# Substitutions in a minibinder against Arabidopsis 2-ODD-C23.2

The target was homoarginine-6-hydroxylase 2-ODD-C23.2 from Arabidopsis thaliana.

Target sequence: MVIYHRKVVFTYVRAKRFYHFLNIEMVTDFKSLLPVIDISPLLAKCDDFDMAEDAGVVEVVGKLDRACRDVGFFYVIGHGISDDLINKVKEMTHQFFELPYEEKLKIKITPTAGYRGYQRIGVNFTSGKQDMHEAIDCYREFKQGKHGDIGKVLEGPNQWPGNPQEYKDLMEKYIKLCTDLSRNILRGISLALGGSPYEFEGKMLRDPFWVMRIIGYPGVNQENVIGCGAHTDYGLLTLINQDDDKTALQVKNVDGDWIPAIPIPGSFICNIGDMLTILSNGVYQSTLHKVINNSPKYRVCVAFFYETNFEAEVEPLDIFKEKHPRKETSQVAKRVVYGQHLINKVLTTFANLVENS

Starting binder sequence: SEELIKQAEWLLLEVKYLIFWARMLMEQGDLEEARRLLQEATELINKAQEIVDRALKLNPDSEEAKRLLEEVKKLIDRLEQLLEEIKN

Modelled complex:
Amino acid sequence: MVIYHRKVVFTYVRAKRFYHFLNIEMVTDFKSLLPVIDISPLLAKCDDFDMAEDAGVVEVVGKLDRACRDVGFFYVIGHGISDDLINKVKEMTHQFFELPYEEKLKIKITPTAGYRGYQRIGVNFTSGKQDMHEAIDCYREFKQGKHGDIGKVLEGPNQWPGNPQEYKDLMEKYIKLCTDLSRNILRGISLALGGSPYEFEGKMLRDPFWVMRIIGYPGVNQENVIGCGAHTDYGLLTLINQDDDKTALQVKNVDGDWIPAIPIPGSFICNIGDMLTILSNGVYQSTLHKVINNSPKYRVCVAFFYETNFEAEVEPLDIFKEKHPRKETSQVAKRVVYGQHLINKVLTTFANLVENS
Amino acid sequence: SEELIKQAEWLLLEVKYLIFWARMLMEQGDLEEARRLLQEATELINKAQEIVDRALKLNPDSEEAKRLLEEVKKLIDRLEQLLEEIKN
């Protein structure tokens, strides 16, 4: 199997170089500082066992490879999730955050609620700096006992707002669509790395945990208010659904410059996370990003994090170690059990919330 | 029901993975290893068929289970085609 993968990889690399040659004369829009990728050809074929041979898929795969090697952030269009649903998610989130503080506290984050729920403005810190946002933390629900003693901390249902009344049903539909979309994008990314479509759907990856952070940034009359300090995302892939008329997300490019992620109506912003960096054997690097608010208007951002299985031990995949051998002195990623890391982060975050309340 | 559907979906995913690499091996002329992958895929698709049939018995109106049954049929046909190609 190792020899087979190497021969396939060489053929795929030559095809990628041919696509780059054809694209040289198709100058991209320099005004958009991040790539815009229409993934509809990928989605049309992603369930077909021969998807890797489709010309439309090959074109999208080339664009994903370039984006993930460069900035690690891109806009996704042609994703098949309706504008109505995307906008209702934001509209209902605005309605909840507009409620009186005491109403929002009815679903406050607590240990007995499985560390799920509402967090007030100003209790979150990133790298020692206060984040000026409020949020609802949600996690994939699972049956009692499924993840042993480690998972017991997160057992229980998410605390969905009861006002607006339809919020839970809307968000559960949205989460299912984001899960499916993320999986299908990851099939394209798997091909881009020179694997089969399914390399991110192996035994430890095919029943993914997910995290959702539903974030509200209060309007400000000051410049450069930190809404969320600089960080990378931990999982595989993030889908960001943000308000269309407010630019606050900034992304650090390969040159070390902070560039704005200007909202494109009807798109998702998509980025890779730390687990994808590890699994790809370092070929794709997760990207530092932050939220800096200069707007007097309230801004909503709904972030969906596609992760590994809860029990996954995360290390480079063998096929990507073979295709992309490390040439420099670099440490093999230490074995991290995803669920243990998540729980440690949850407990540390909550302890900080209590300390700063 | 829903657990059976998930189990079948994972088996079908493994079948598609095996078919992908078996086809790559066939293109490279390694027919012995390709045949081994296709035989493993055949065992898995038969197991998926049984699970889908159980899901339909529990809920005959399940659209998810009906979709999976159609996928099982398509993959069985593809496996038979590939195994016949190897015989030559």

All structures and binding outcomes described here came from a structure prediction model, and none was measured.

(1) The first round introduced F20L/W21E into helix 1 of the starting binder, and predicted affinity fell sharply. Binder F20 had rested against target S196 and P197, and W21 against target G195, S196 and I319. Without these aromatic rings the binder could not be placed reliably, so its new contacts were unknown. Broad rings probably suited this loop of small target residues, although the effects of the two substitutions could not be separated. The starting design remained the incumbent.

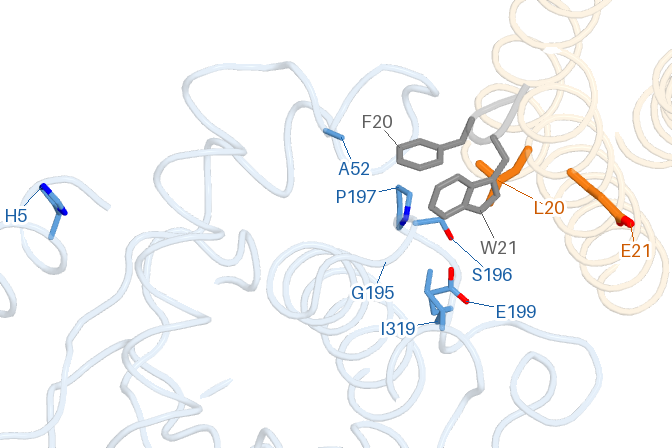
F20L/W21E, with old side chains in gray, new ones in orange and target residues, including G195, S196, P197 and I319, in blue. Here and below, any dashes link polar atoms that lie close in one sampled model; a bond that most other predictions lack is treated as absent in the text.

(2) W21E/R67E ranked far worse than the incumbent and was discarded. Binder position 67, in helix 3, made no lasting contact with the target as either residue. At position 21, glutamate gave up the tryptophan's packing and put a negative charge near target E199. Lost packing and charge repulsion there were the likelier causes.

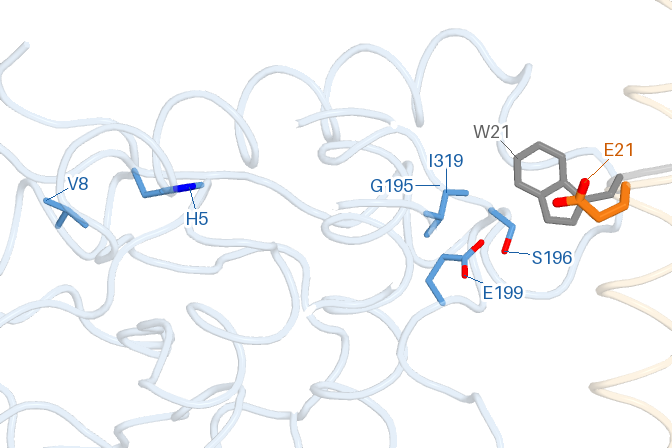
W21E shown with target G195, S196, E199 and I319.

(3) W21E/E27R, both in helix 1, was predicted to weaken binding. Binder E27 had sat near the like-charged target E53, and arginine turned that pairing into a salt bridge. However, binder E21 found no stable partner, and K16 lost its contact with target F49. The new bridge apparently could not make up for the missing ring, and the incumbent stood.

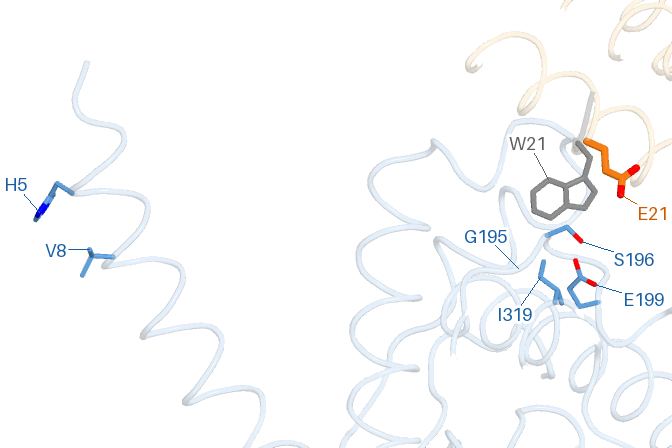
The W21E substitution, with target G195, S196, E199 and I319 among the residues drawn.

(4) With W21E/M24Y, computed binding went down steeply. Binder M24, about a helical turn beyond position 21, had not engaged the target consistently. The variant's placement was too uncertain to assign contacts to either new residue, and nothing suggested that a ring at 24 could replace the one at 21. Neither substitution was kept.

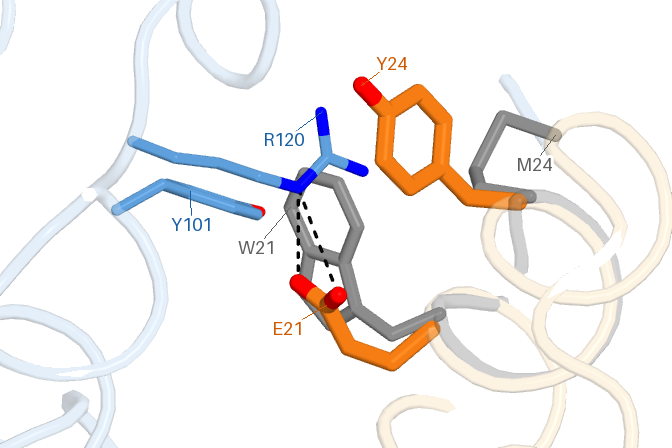
W21E/M24Y with target Y101 and R120, the old binder superimposed on the new pose.

(5) W21Y/E71L/K74R was predicted to strengthen binding and became the incumbent. Binder Y21 lay against target S196 and E199, hydrogen bonding to E199 and to the backbone of S196. In helix 3, position 71 had no steady contact before or after, while R74 grazed target F49. Binder R23 and R78 gained salt bridges to target D50, though K16 lost contact with target F49 and Y17 with target S196. Tyrosine's combination of a ring and a hydroxyl plausibly suited the loop, but this round did not isolate it.

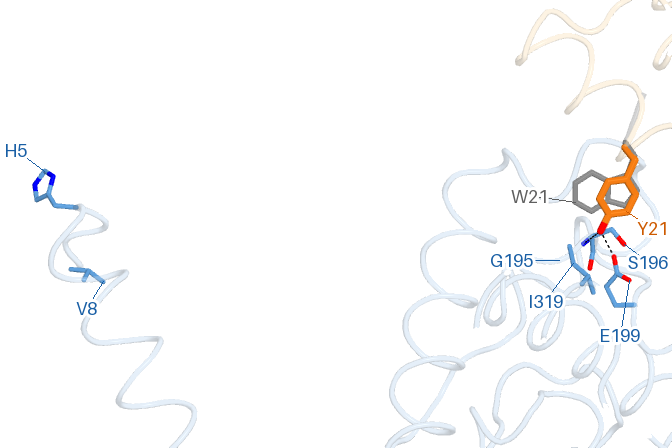
W21Y alongside target G195, S196, E199 and I319.

(6) Y21L/L71E/R74K gave a far poorer predicted binder and was set aside. Binder L21 retained neither the packing nor the hydrogen bonds of tyrosine. E71 only brushed target D47, and K74 made no persistent contact. Binder Y17 regained target S196, but R78 lost its bridge to target D50, and K6 approached the like-charged target R140. As the two helix 3 substitutions merely restored starting residues, the result suggested that hydrophobicity alone was insufficient at position 21.

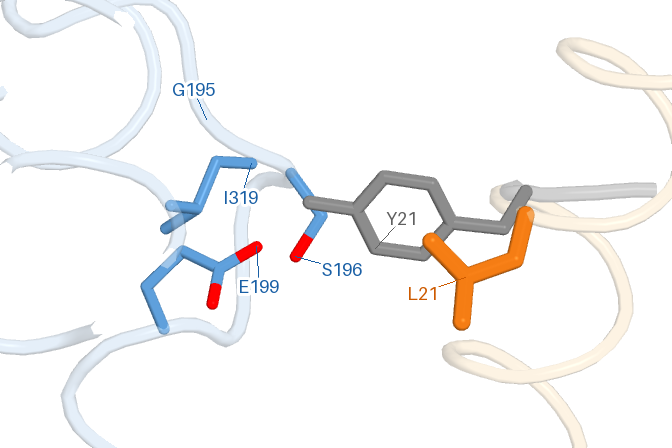
Y21L with target G195, S196, E199 and I319.

(7) The single substitution L75A, in helix 3, increased predicted affinity and was carried forward. Alanine still touched target F49, as leucine had. In helix 1, binder K16 and I19 now also met F49, and L13 reached target R206. The smaller side chain may have left room for the target's phenyl ring to settle between the two helices, improving the fit beyond the substituted site.

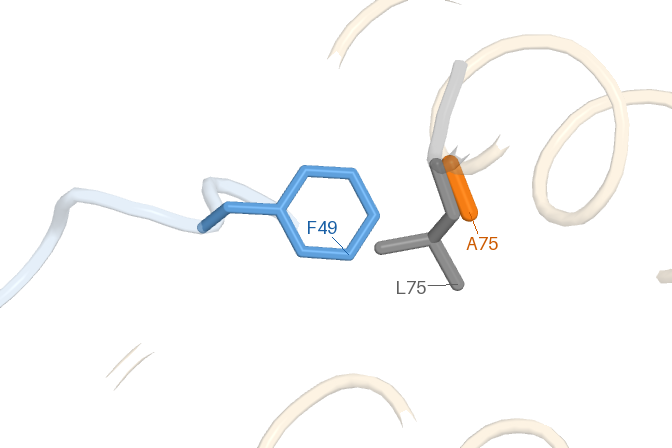
L75A beside target F49.

(8) Y21E/L71E/A75L ranked far worse than the new incumbent, which was retained. Binder E21 lost the tyrosine's hydrogen bonds and its packing against target S196 and I319. Binder L71, which in the incumbent lay against target D47, gave way to a glutamate with no stable contact, while L75 still met target F49. Binder Y17 picked up target S196, but F20 lost target G195 and R67 lost a salt bridge to target D47. Both glutamates faced acidic parts of the target, and the alanine favored in round 7 was gone, so all three substitutions may have contributed.

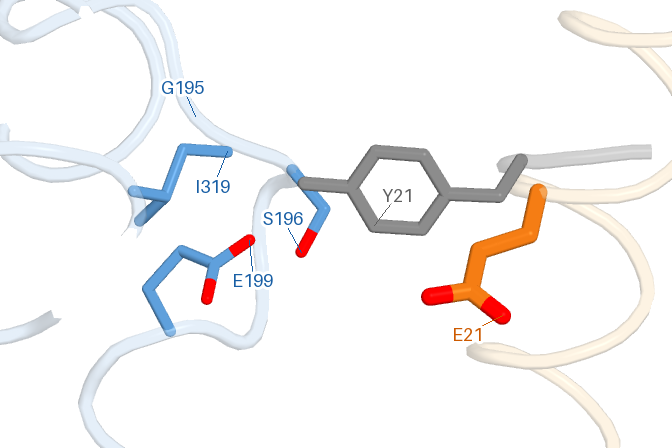
Y21E shown with target G195, S196, E199 and I319.

(9) Computed binding went down with I19L/L71E/R74L, leaving the incumbent unchanged. In helix 1, binder L19 preserved the contact with target F49. In helix 3, E71 lost the leucine's packing against target D47, and L74 skimmed only F49, where arginine had lightly touched D47 as well. The salt bridges from binder R23 to target D50 and from binder R67 to target D47 disappeared, as did the contact of binder Y17 with target Y198. Making helix 3 more negative probably suited this acidic loop poorly.

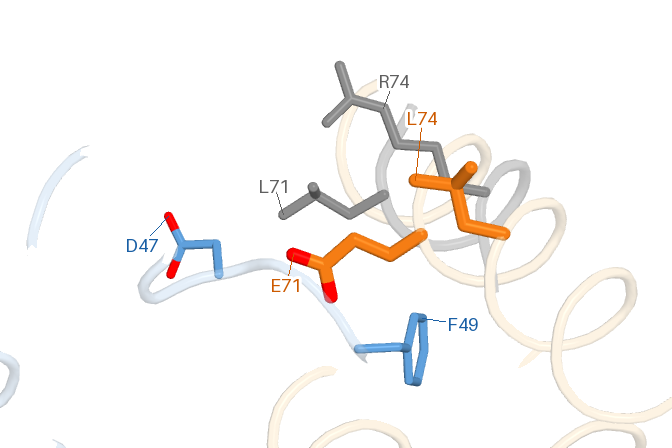
R74L and L71E with target D47 and F49.

(10) Y21H alone slightly decreased predicted affinity and was not adopted. The binder's histidine made only glancing contact with target S196 and E199, without the tyrosine's hydrogen bonds. Binder L13 lost target R206 and F20 lost target G195, while Y17 gained target S196. The modest penalty suggested that a smaller aromatic ring could partly fill the role, but lacked tyrosine's reach.

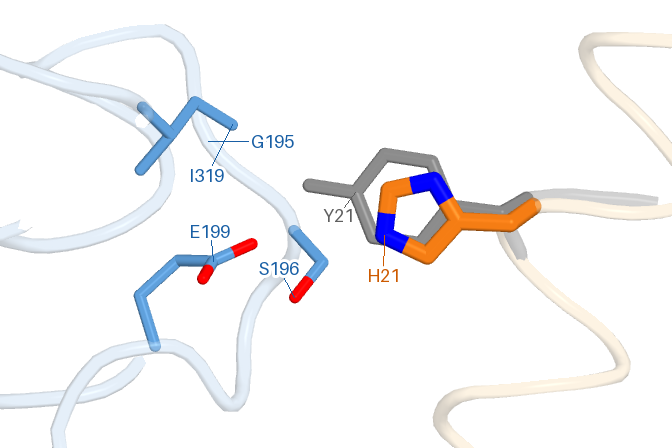
Y21H alongside target G195, S196, E199 and I319.

(11) E9D/L13V/E14D/L71E left predicted binding about the same, and the incumbent stayed. In helix 1, neither original glutamate had held a steady contact, whereas D9 formed a salt bridge with target R183 and D14 with target R206. Binder V13 kept target Y198 and E201 but released R206, whose backbone gained a hydrogen bond from binder W10. Binder K16 and E64 also formed bridges to target D47 and K176, respectively. Against this, binder E71 placed a negative charge near D47, and binder R67 lost its bridge to that residue. Gains along helix 1 may have been cancelled by these costs in helix 3.

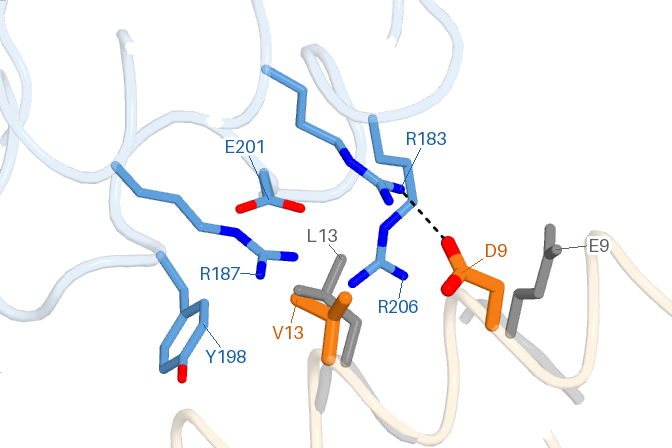
L13V and E9D with target R183, R187, Y198, E201 and R206.

(12) E9D/L13V/E14D/R74K ranked slightly better and became the incumbent. Binder D9 and D14 again paired with target R183 and R206, and V13 sat against target Y198 and E201. The hydrogen bond from binder W10 to the target R206 backbone reappeared, as did the bridge from binder K16 to target D47. Binder K74 grazed target F49 but, unlike arginine, not D47. The shorter helix 1 side chains perhaps fitted the target's arginines better. Keeping L71 was a plausible reason for the edge over round 11, although the two variants also differed at position 74.

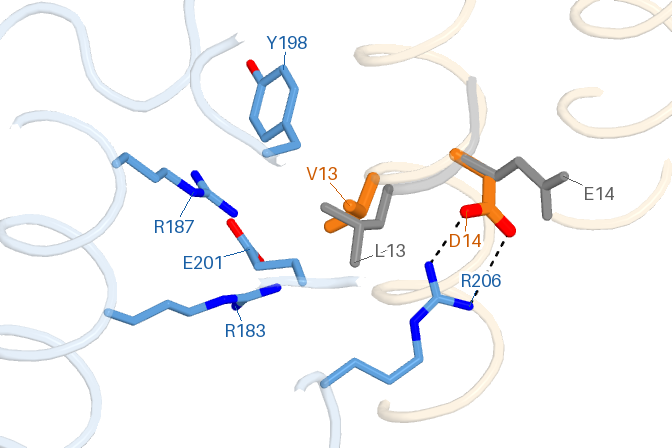
L13V and E14D with target R183, R187, Y198, E201 and R206.

(13) V13I/V15I/L71E was a slightly poorer predicted binder and was dropped. Where binder V13 had packed against target Y198 and E201, isoleucine made only light contact with these and with R187 and R206. Binder position 15, also in helix 1, stayed unengaged, and E71 lost the leucine's contact with target D47. Binder D9 lost its bridge to target R183, and K16 traded its bridge to target D47 for a backbone hydrogen bond. Either the extra bulk at 13 or the charge at 71 could have been responsible.

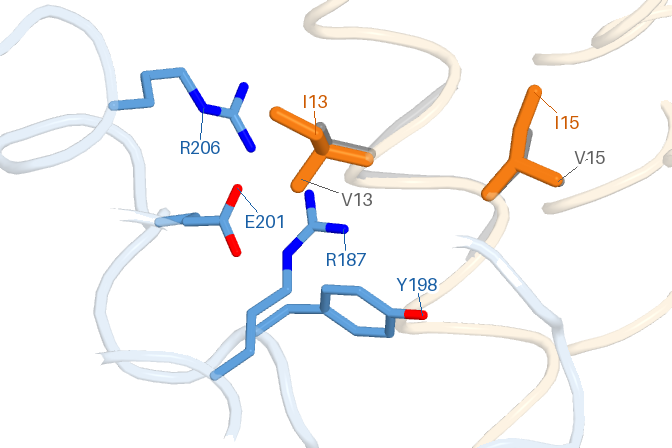
V13I and V15I with target R187, Y198, E201 and R206, the old binder superimposed on the new pose.

(14) V13L/K74R was predicted to weaken binding slightly, so the incumbent held. Binder L13 added target R206 to its contacts with Y198 and E201, and R74 brushed target D47 as well as F49. Yet binder K6, D9 and K16 lost their salt bridges to target D207, R183 and D47, respectively. As in round 13, a larger residue at 13 coincided with broken bridges nearby, hinting that valine let helix 1 sit more favorably, though it was never tested alone.

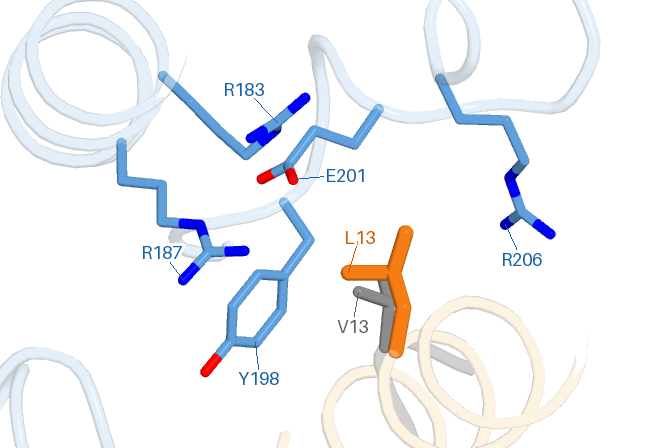
V13L shown with target R183, R187, Y198, E201 and R206.

The best design overall came from round 12 and ranked far better than the start, with a confidently predicted interface. It carried E9D/L13V/E14D/W21Y/E71L/L75A, position 74 having returned to lysine.

Final binder sequence: SEELIKQADWLLVDVKYLIFYARMLMEQGDLEEARRLLQEATELINKAQEIVDRALKLNPDSEEAKRLLELVKKAIDRLEQLLEEIKN

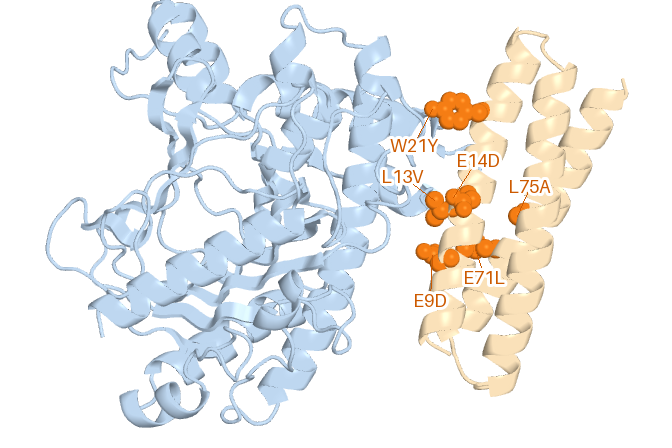
The whole final complex, with the target in pale blue, the binder in pale orange and side chains that differ from the start as orange spheres.

The predictions favored a binder that laid aromatic side chains from helix 1 along the target's loops: Y17 against target Y198, F20 against target G195 to P197, and W10 against target R206 and D207. The clearest preference was at binder position 21, for a ring able to hydrogen bond with target S196 and E199. Tyrosine ranked slightly above histidine, and every variant with glutamate or leucine there ranked worse, usually by far. Target F49 was best accommodated by a small residue at binder position 75, with binder K16, I19 and R78 around the ring.

Around this core, the predictions favored complementary charges: binder D9 and D14 toward target R183 and R206, binder K6 toward target D207, and binder K16, R23, R67 and R78 toward the acidic patch of target D47, D50 and E53. Support for the aspartates, a compact valine at 13 and a neutral leucine at 71 was more tentative, since each came only in combination. The features to avoid in the binder were loss of the ring at 21, leucine's bulk at 75 and, probably, added negative charge near target E199 or D47.